# Tuning a nanobody against ribonuclease P protein component 1

The target is ribonuclease P protein component 1 from Sulfolobaceae, or possibly one domain of it: MRKNNFSFYDLIGGHLKIIAYSDHSLVGREGTIIYESERTIVIKDKRTFFTIIKANGIYEIDFKGQHITISGEALGGKPVKRLR

The starting binder is a nanobody (VHH): QVQLVESGGGSVQAGGSLRLSCAASGNTSSTDAYGWFRQAPGKEREGVAALIVLADSRYYADSVKGRFTVSLDNAKNTVYLQMNSLKPEDTALYYCAAVLHFIEFDEGNVNSYDYWGQGTQVTVSA

Backbone model:
Amino acid sequence: MRKNNFSFYDLIGGHLKIIAYSDHSLVGREGTIIYESERTIVIKDKRTFFTIIKANGIYEIDFKGQHITISGEALGGKPVKRLR
Amino acid sequence: QVQLVESGGGSVQAGGSLRLSCAASGNTSSTDAYGWFRQAPGKEREGVAALIVLADSRYYADSVKGRFTVSLDNAKNTVYLQMNSLKPEDTALYYCAAVLHFIEFDEGNVNSYDYWGQGTQVTVSA
Repeated sequence: MRKNNFSFYDLIGGHLKIIAYSDHSLVGREGTIIYESERTIVIKDKRTFFTIIKANGIYEIDFKGQHITISGEALGGKPVKRLR
Repeated sequence: QVQLVESGGGSVQAGGSLRLSCAASGNTSSTDAYGWFRQAPGKEREGVAALIVLADSRYYADSVKGRFTVSLDNAKNTVYLQMNSLKPEDTALYYCAAVLHFIEFDEGNVNSYDYWGQGTQVTVSA
């Protein structure tokens, strides 16, 4: 049995850490997910915001007690069930 | 490419209220965030409030929390600052600011904003 149902509407409020990214200066940044579109995520750390293109990286996400590491291609698109 | 025009400033007694407006025009569909800043004579410009256009995220300076509310009417491209329970210390020239698409953004930092209005004066008498 797989636990893979992340609602697109449920990721807001989760915590995201950038593990790998095309812009290496953002690797290690982390924050609360405040907005998600088809191709982007915005995270907030205190009053600083970072716009992430999903496809460009690998992320650790903590949401509702679940901890996953996921590629941006697996996060792409619509409010869909995510693997893991 | 974004023009910002503030209005609604004026004089009010301590304890009173004012609502500032900031009418945005130009390339407003690309605006990611708006901010309100203020500058009293002899002081540096300081962040007061900010909002992110596409998210439920609001920033307020500690000195105004609970008294000021920032909001956006996206259909009118107008940002508001509702100022309640005004104090003489709130006396300042108030500026609206905007940033188009950001990669990294600090909502209380004057350097994160690219476009600025001319300011509107708020004076609070004791």

Residues are numbered sequentially along each chain, without an antibody numbering scheme. All structures and binding outcomes here are predictions from modelled complexes, and none has been measured.

The site is built mainly from the target's strand residues R29, I34, Y35, V42, K44 and T48 to T51, with L26 in a helix and D23 and R47 in loops. The nanobody's CDR3 runs alongside it, with the backbone of F102, I103, F105 and E107 hydrogen-bonding to target T51, F49 and R47. From CDR2, I52 and S57 meet target F49, while L54, A55 and Y59 meet target Y35, I34 and R47 respectively.

Each candidate is made from the working design, the best sequence so far, and compared with it.

## 1. Y59D, I103A and E104N

The mutant carrying Y59D, I103A and E104N has diminished predicted binding. In the starting design, Y59 rests against target R47, the backbone of I103 pairs with target T51, and E104 lies on target F50. All three replacements are smaller and may leave less surface to bury. The candidate has no reliable pose, however, so its contacts are unknown and no single mutation can be blamed. The working design is unchanged.

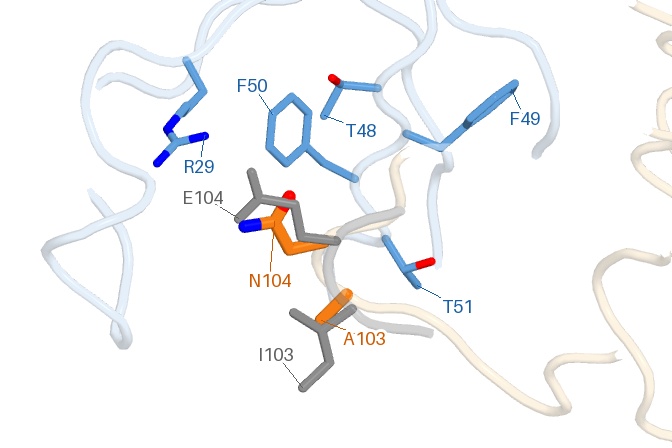
E104N and I103A near target R29, F50 and T51, with old side chains in gray, new ones in orange and target residues in blue. In every panel, a dashed line is a polar contact in that particular model; the discussion ignores those that don't recur across predictions.

## 2. I52V, S57T and F102P

For this binder, combining I52V, S57T and F102P is predicted to hinder binding. All three original residues touch target F49, and F102 also reaches target V42 and makes a backbone hydrogen bond to target T51. Proline removes the aromatic ring and constrains the backbone, making it a plausible culprit, but the mutations are not separated and no dependable pose emerges. None is kept.

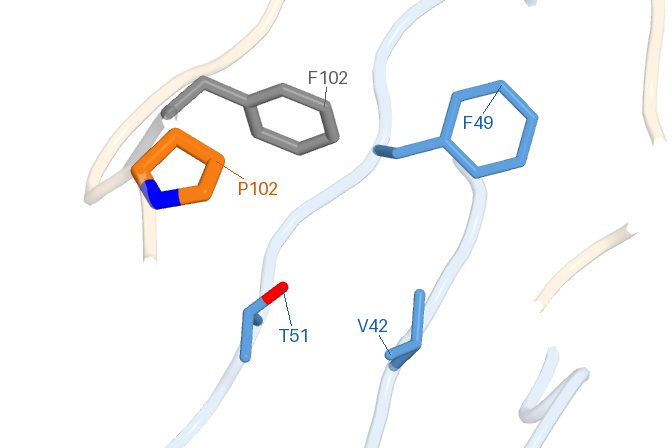
F102P with target V42, F49 and T51.

## 3. F102M

The predicted binding outcome for F102M, with the working design as the point of comparison, is a loss. This time the effect belongs to one position. Methionine is hydrophobic too, but it is a flexible chain where phenylalanine offers a flat, rigid face to target V42 and F49. The complex cannot be modelled with confidence, so a need for that shape is an inference. F102 stays.

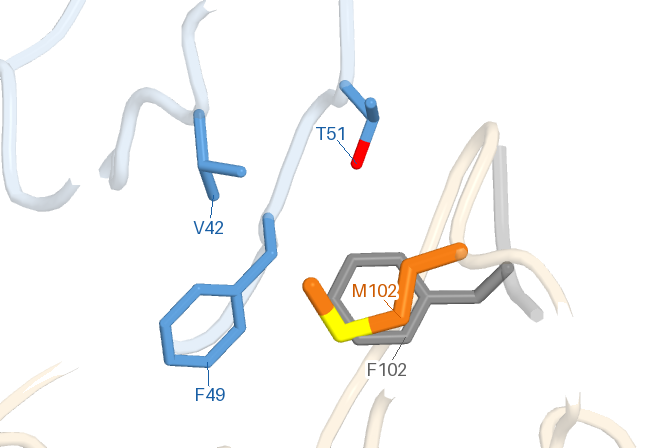
F102M beside target V42, F49 and T51.

## 4. I52P, F102H and I103V

With I52P, F102H and I103V together, predicted target binding is diminished. Histidine keeps a ring at 102 but brings polar atoms to a hydrophobic patch. Proline may distort CDR2 where I52 meets target F49, while valine only trims a residue that pairs with target T51 through its backbone. Without a trustworthy pose these possibilities cannot be sorted out, and the candidate is dropped.

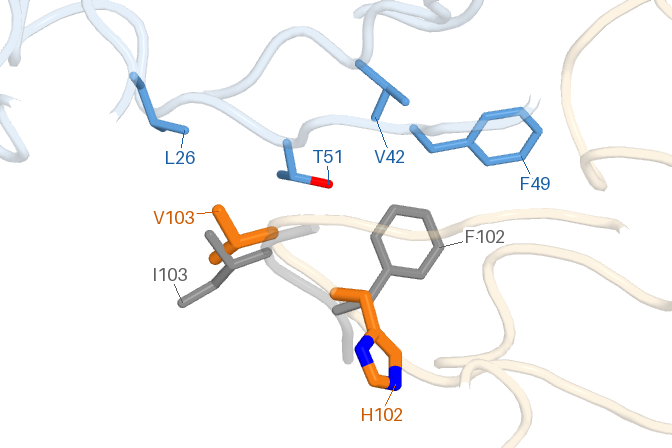
I103V and F102H among target L26, V42, F49 and T51.

## 5. A55T

A55T is expected to hinder binding. The methyl group of A55 sits against target I34, and threonine adds both a branch and a hydroxyl next to that hydrophobic side chain. Crowding or a poorly accommodated polar group could explain the loss, although the model gives no firm placement to check. Alanine is retained.

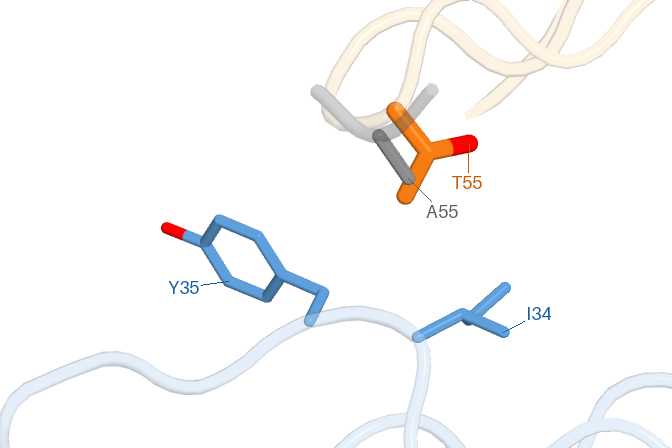
A55T next to target I34 and Y35.

## 6. S57R, F102W and N109T

Against the working design, the computed outcome for S57R, F102W and N109T is a loss. S57 and F102 both lie against target F49, whereas N109 only grazes target R47. Arginine and tryptophan add considerable bulk around the same target ring and may overfill the space. The binder's position is again uncertain, leaving the cause open, and the starting sequence remains the working design.

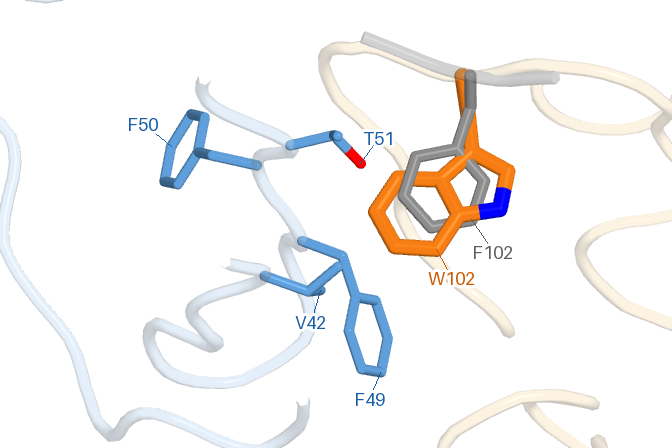
F102W with target V42, F49, F50 and T51.

## 7. S57N

Mutant S57N has its predicted binding preserved. Asparagine keeps serine's contact with target F49 and adds a hydrogen bond to target K44. A new hydrogen bond need not bring a net benefit, because both partners give up interactions with water to form it, and that may be the case here. The mutation is not carried forward.

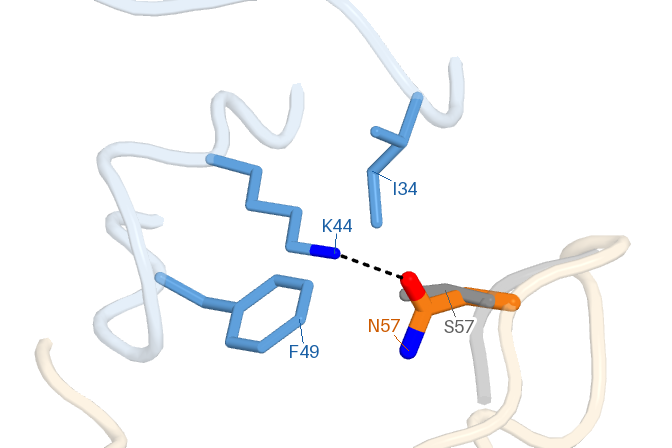
S57N near target I34, K44 and F49.

## 8. L54V, Y59W and E107D

For this binder, the set L54V, Y59W and E107D is predicted to be binding-neutral. V54 still touches target Y35, and W59 still touches target R47. The shorter D107 stays on target F49 but loses the packing and backbone hydrogen bond that E107 made with target R47.

Nearby, binder D106 gives up its packing and salt bridge with target R47 and hydrogen-bonds to target T48 instead, while S57 leaves target F49. The contacts alone do not explain why so much rearrangement costs so little. The working design stays as it is.

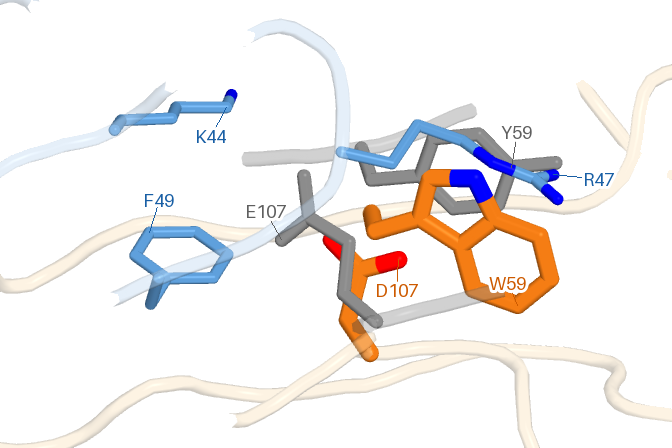
E107D and Y59W with target K44, R47 and F49.

## 9. E107W

The predicted outcome for E107W, relative to the working design, is a large gain. Tryptophan has the same partners as glutamate, keeping the backbone hydrogen bond to target R47 and lying against target R47 and F49. The likely difference is the quality of the packing, since a broad indole ring suits both an aromatic neighbor and the flat, charged end of an arginine.

CDR2 also adjusts: Y59 moves from target R47 onto target K44 and F49, and S57 loses touch with target F49. This candidate becomes the working design.

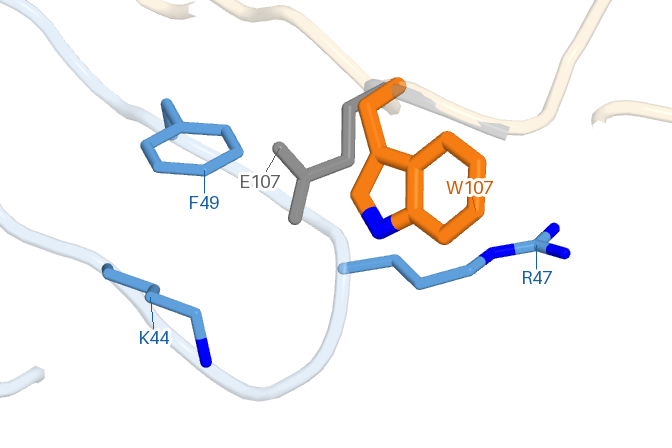
E107W alongside target K44, R47 and F49.

## 10. I52V, A55E and F102Y

In the mutant with I52V, A55E and F102Y, predicted binding is sharply diminished. V52 still meets target F49, and E55 still meets target I34, though it now puts a charge beside a hydrophobic residue. Y102 keeps the packing on target F49 and the backbone bond to target T51 but no longer reaches target V42.

Binder W107 also loses its contact with target F49. The hydrophobic cluster seems to loosen, but the responsibility cannot be divided among the mutations. All three are discarded.

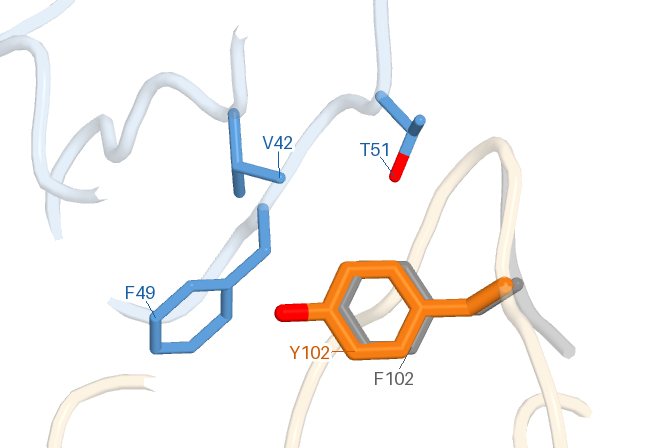
F102Y with target V42, F49 and T51.

## 11. I103V

I103V is binding-neutral in the prediction. Both residues pair with target T51 through the backbone, and both are branched at the beta carbon, a shape well suited to an extended strand. Isoleucine's extra carbon apparently contributes little. The working design keeps I103.

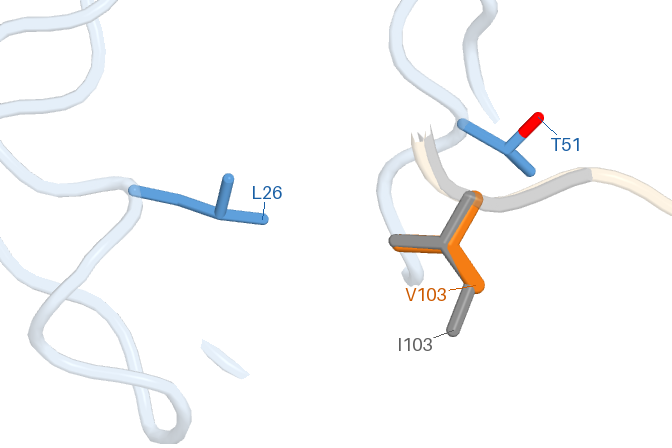
I103V near target L26 and T51.

## 12. I103V, E104R and F105L

Compared with the working design, the modelled outcome for I103V, E104R and F105L is a gain. V103 keeps the backbone pairing with target T51, and L105 keeps both the pairing and the packing with target F49.

Position 104 is the surprise. In the working design, E104 lies on target F50 and forms a salt bridge with target R29. Arginine replaces that bridge with a close approach of like charges, but its long side chain covers target T48 as well as F50. Binder F102 also loses contact with target V42.

Since I103V alone makes little difference, the benefit probably comes from position 104, position 105 or the combination. All three mutations enter the working design.

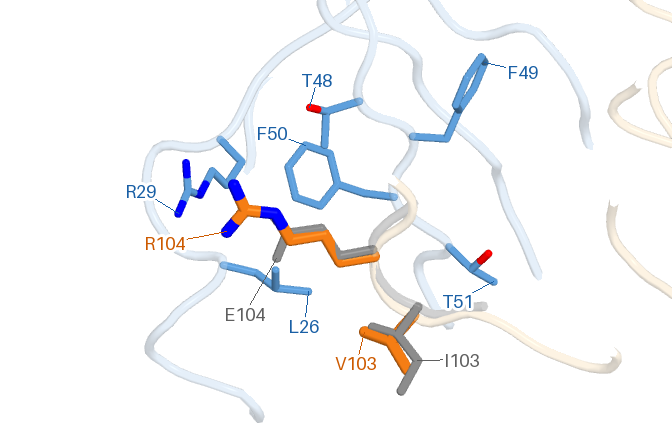
E104R and I103V with target L26, R29, T48, F50 and T51.

## 13. I52L, L54F and G108M

Adding I52L, L54F and G108M gives a mutant with enhanced predicted binding. L52 stays on target F49. The larger F54 keeps the contact with target Y35 and extends to target V42, the residue that F102 no longer covers. Where G108 hardly reached target R47, methionine lays a side chain against it.

Binder A55 loses its contact with target I34, but the added hydrophobic coverage plausibly outweighs this. The credit belongs to the group, and all three mutations are carried forward.

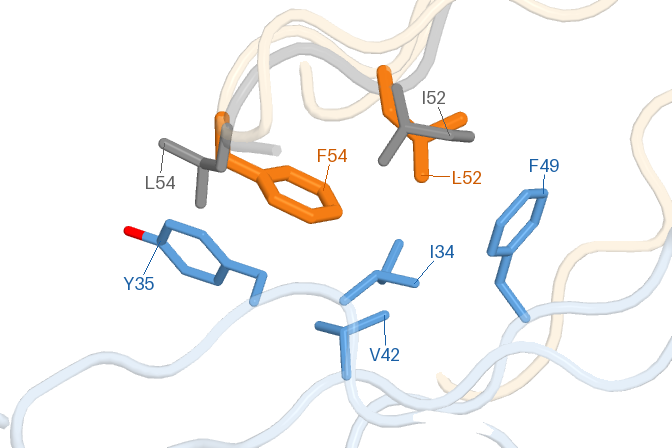
L54F and I52L among target I34, Y35, V42 and F49.

## 14. L105I

For this binder, L105I is predicted to hinder binding. Isoleucine retains both the backbone hydrogen bonding and the packing with target F49, so the contacts do not account for the loss. Shape may do so: leucine, like the original phenylalanine, branches one carbon farther from the backbone, and the earlier branch of isoleucine may fit the target ring less well. L105 stays.

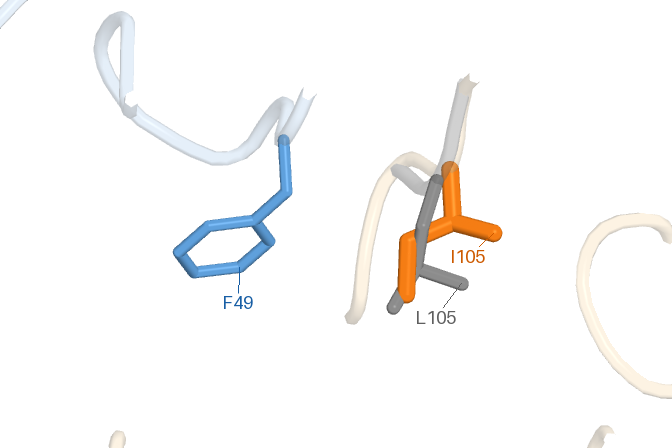
L105I against target F49.

## 15. F102G, D106I and M108Y

The expected binding outcome for F102G, D106I and M108Y, set against the working design, is a large loss. Glycine removes the ring that F102 places on target F49 and makes the backbone more flexible. Isoleucine cannot form the salt bridge that D106 makes with target R47, and tyrosine puts a rigid ring where M108 rests on that same arginine. No credible pose is found to show which matters most, and the candidate is set aside.

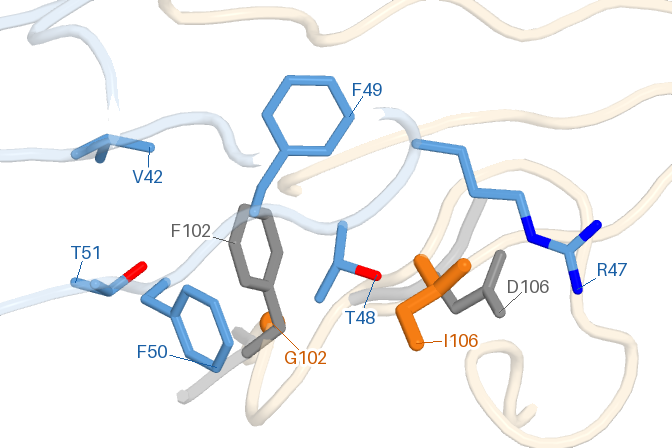
F102G and D106I, laid onto the working design's pose, with target V42, R47, F49 and T51.

## 16. F102Y, V103P and L105V

The mutant combining F102Y, V103P and L105V has greatly diminished predicted binding. Each position supplies backbone hydrogen bonding, to target T51 from 102 and 103 and to target F49 from 105. Proline lacks an amide hydrogen and could interrupt this pairing, while tyrosine adds a hydroxyl and valine shortens a packing side chain. The pose is too uncertain to separate these effects. The working design is retained.

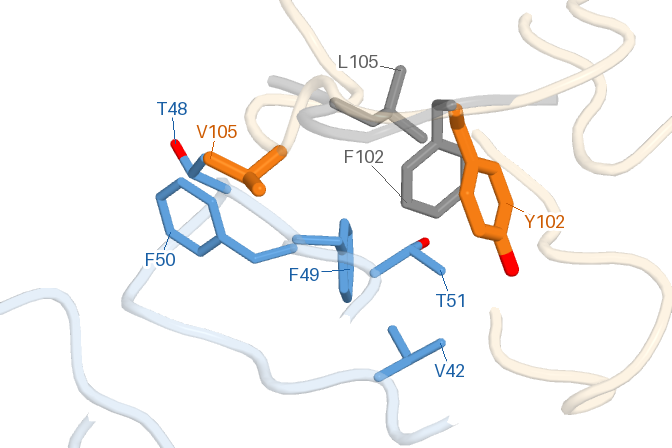
F102Y and L105V, overlaid on the working design's pose, with target V42, F49 and T51.

## 17. L52D

L52D is predicted to hinder binding severely. Leucine presents a hydrocarbon surface to target F49, as isoleucine and valine do in earlier models. Aspartate would put a negative charge against that ring, where shedding its water is likely to be costly. This remains an inference because the candidate cannot be placed reliably. L52 is kept.

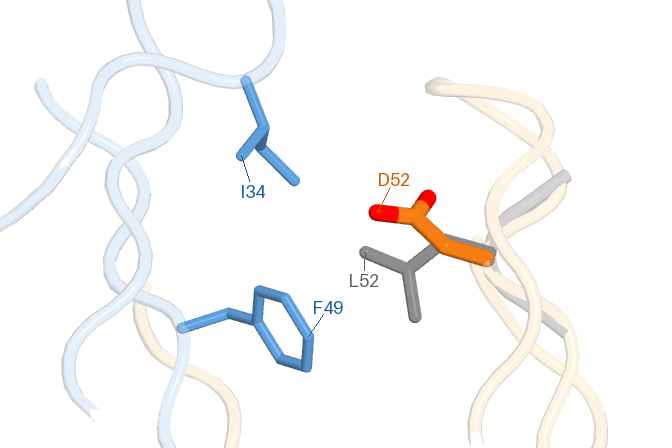
L52D, placed on the working design's pose, near target I34 and F49.

## 18. L105V

With the working design as the reference, the predicted outcome for L105V is a large loss. The backbone still pairs with target F49, but the shorter side chain no longer packs against it. This fits the result with isoleucine, which shares valine's early branch, still reaches the ring and loses less. Position 105 appears to need both reach and the proper shape, and leucine remains.

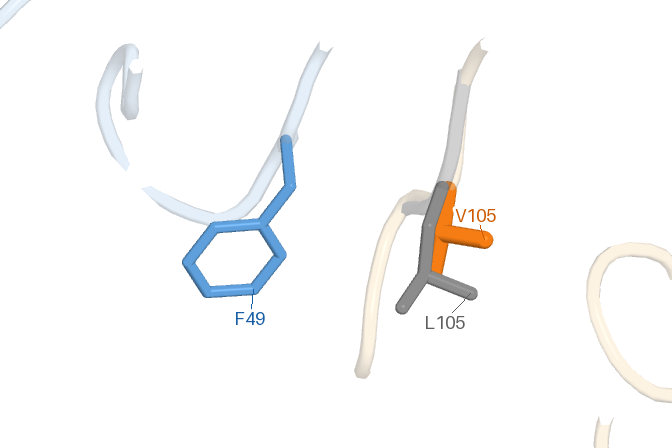
L105V beside target F49.

## 19. R104Q

Mutant R104Q leaves predicted target binding preserved. Glutamine keeps the packing on target T48 and F50 and removes the positive charge near target R29. Relieving that apparent repulsion brings no clear benefit, which suggests that covering this surface matters more than the charge at 104. The working design keeps arginine.

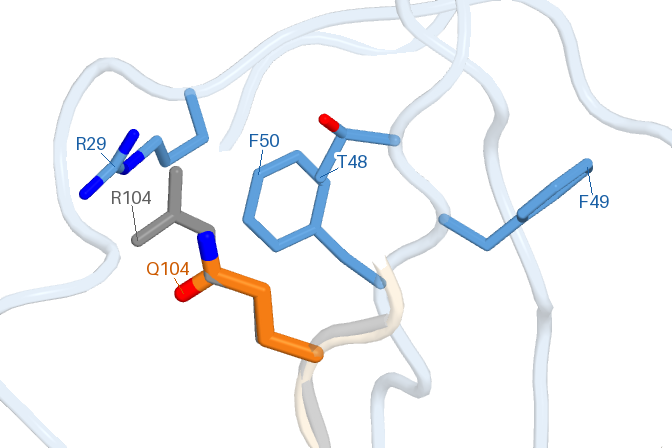
R104Q with target R29, T48, F49 and F50.

## What this target wants from a binder

The best design is candidate 13, which carries I52L, L54F, I103V, E104R, F105L, E107W and G108M. Its interface is modelled with confidence, and its predicted binding is far better than that of the starting nanobody.

Final sequence: QVQLVESGGGSVQAGGSLRLSCAASGNTSSTDAYGWFRQAPGKEREGVAALLVFADSRYYADSVKGRFTVSLDNAKNTVYLQMNSLKPEDTALYYCAAVLHFVRLDWMNVNSYDYWGQGTQVTVSA

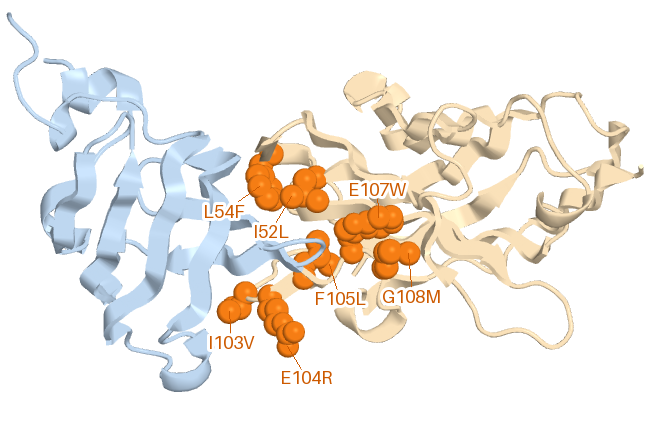
The whole final complex, with the target in pale blue, the binder in pale orange and side chains that differ from the start as orange spheres.

The predictions favor a CDR3 that pairs its backbone with target R47, F49 and T51, together with hydrophobic side chains gathered around target F49. On the binder, that means phenylalanine at 102, leucine at 105, an aliphatic residue at 52, tyrosine at 59 and tryptophan at 107, the one mutation that gives a large predicted gain by itself.

Around this core, the favored design covers target Y35 and V42 with F54, keeps a small alanine at 55, and flanks target R47 with W107, M108 and a salt bridge from D106. The support for F54 and M108 comes only from a combined change. There is more freedom at binder position 103, which accepts isoleucine or valine, at 104, which accepts arginine or glutamine, and at 57, where asparagine matches serine in the starting design.

The predictions argue against a negative charge at 52, threonine at 55, beta-branched residues at 105 and replacing F102. Prolines in the contacting loops also appear only in poorer candidates, though always alongside other mutations. Overall, the models favor well-fitted nonpolar packing over adding an isolated hydrogen bond or correcting a nearby charge.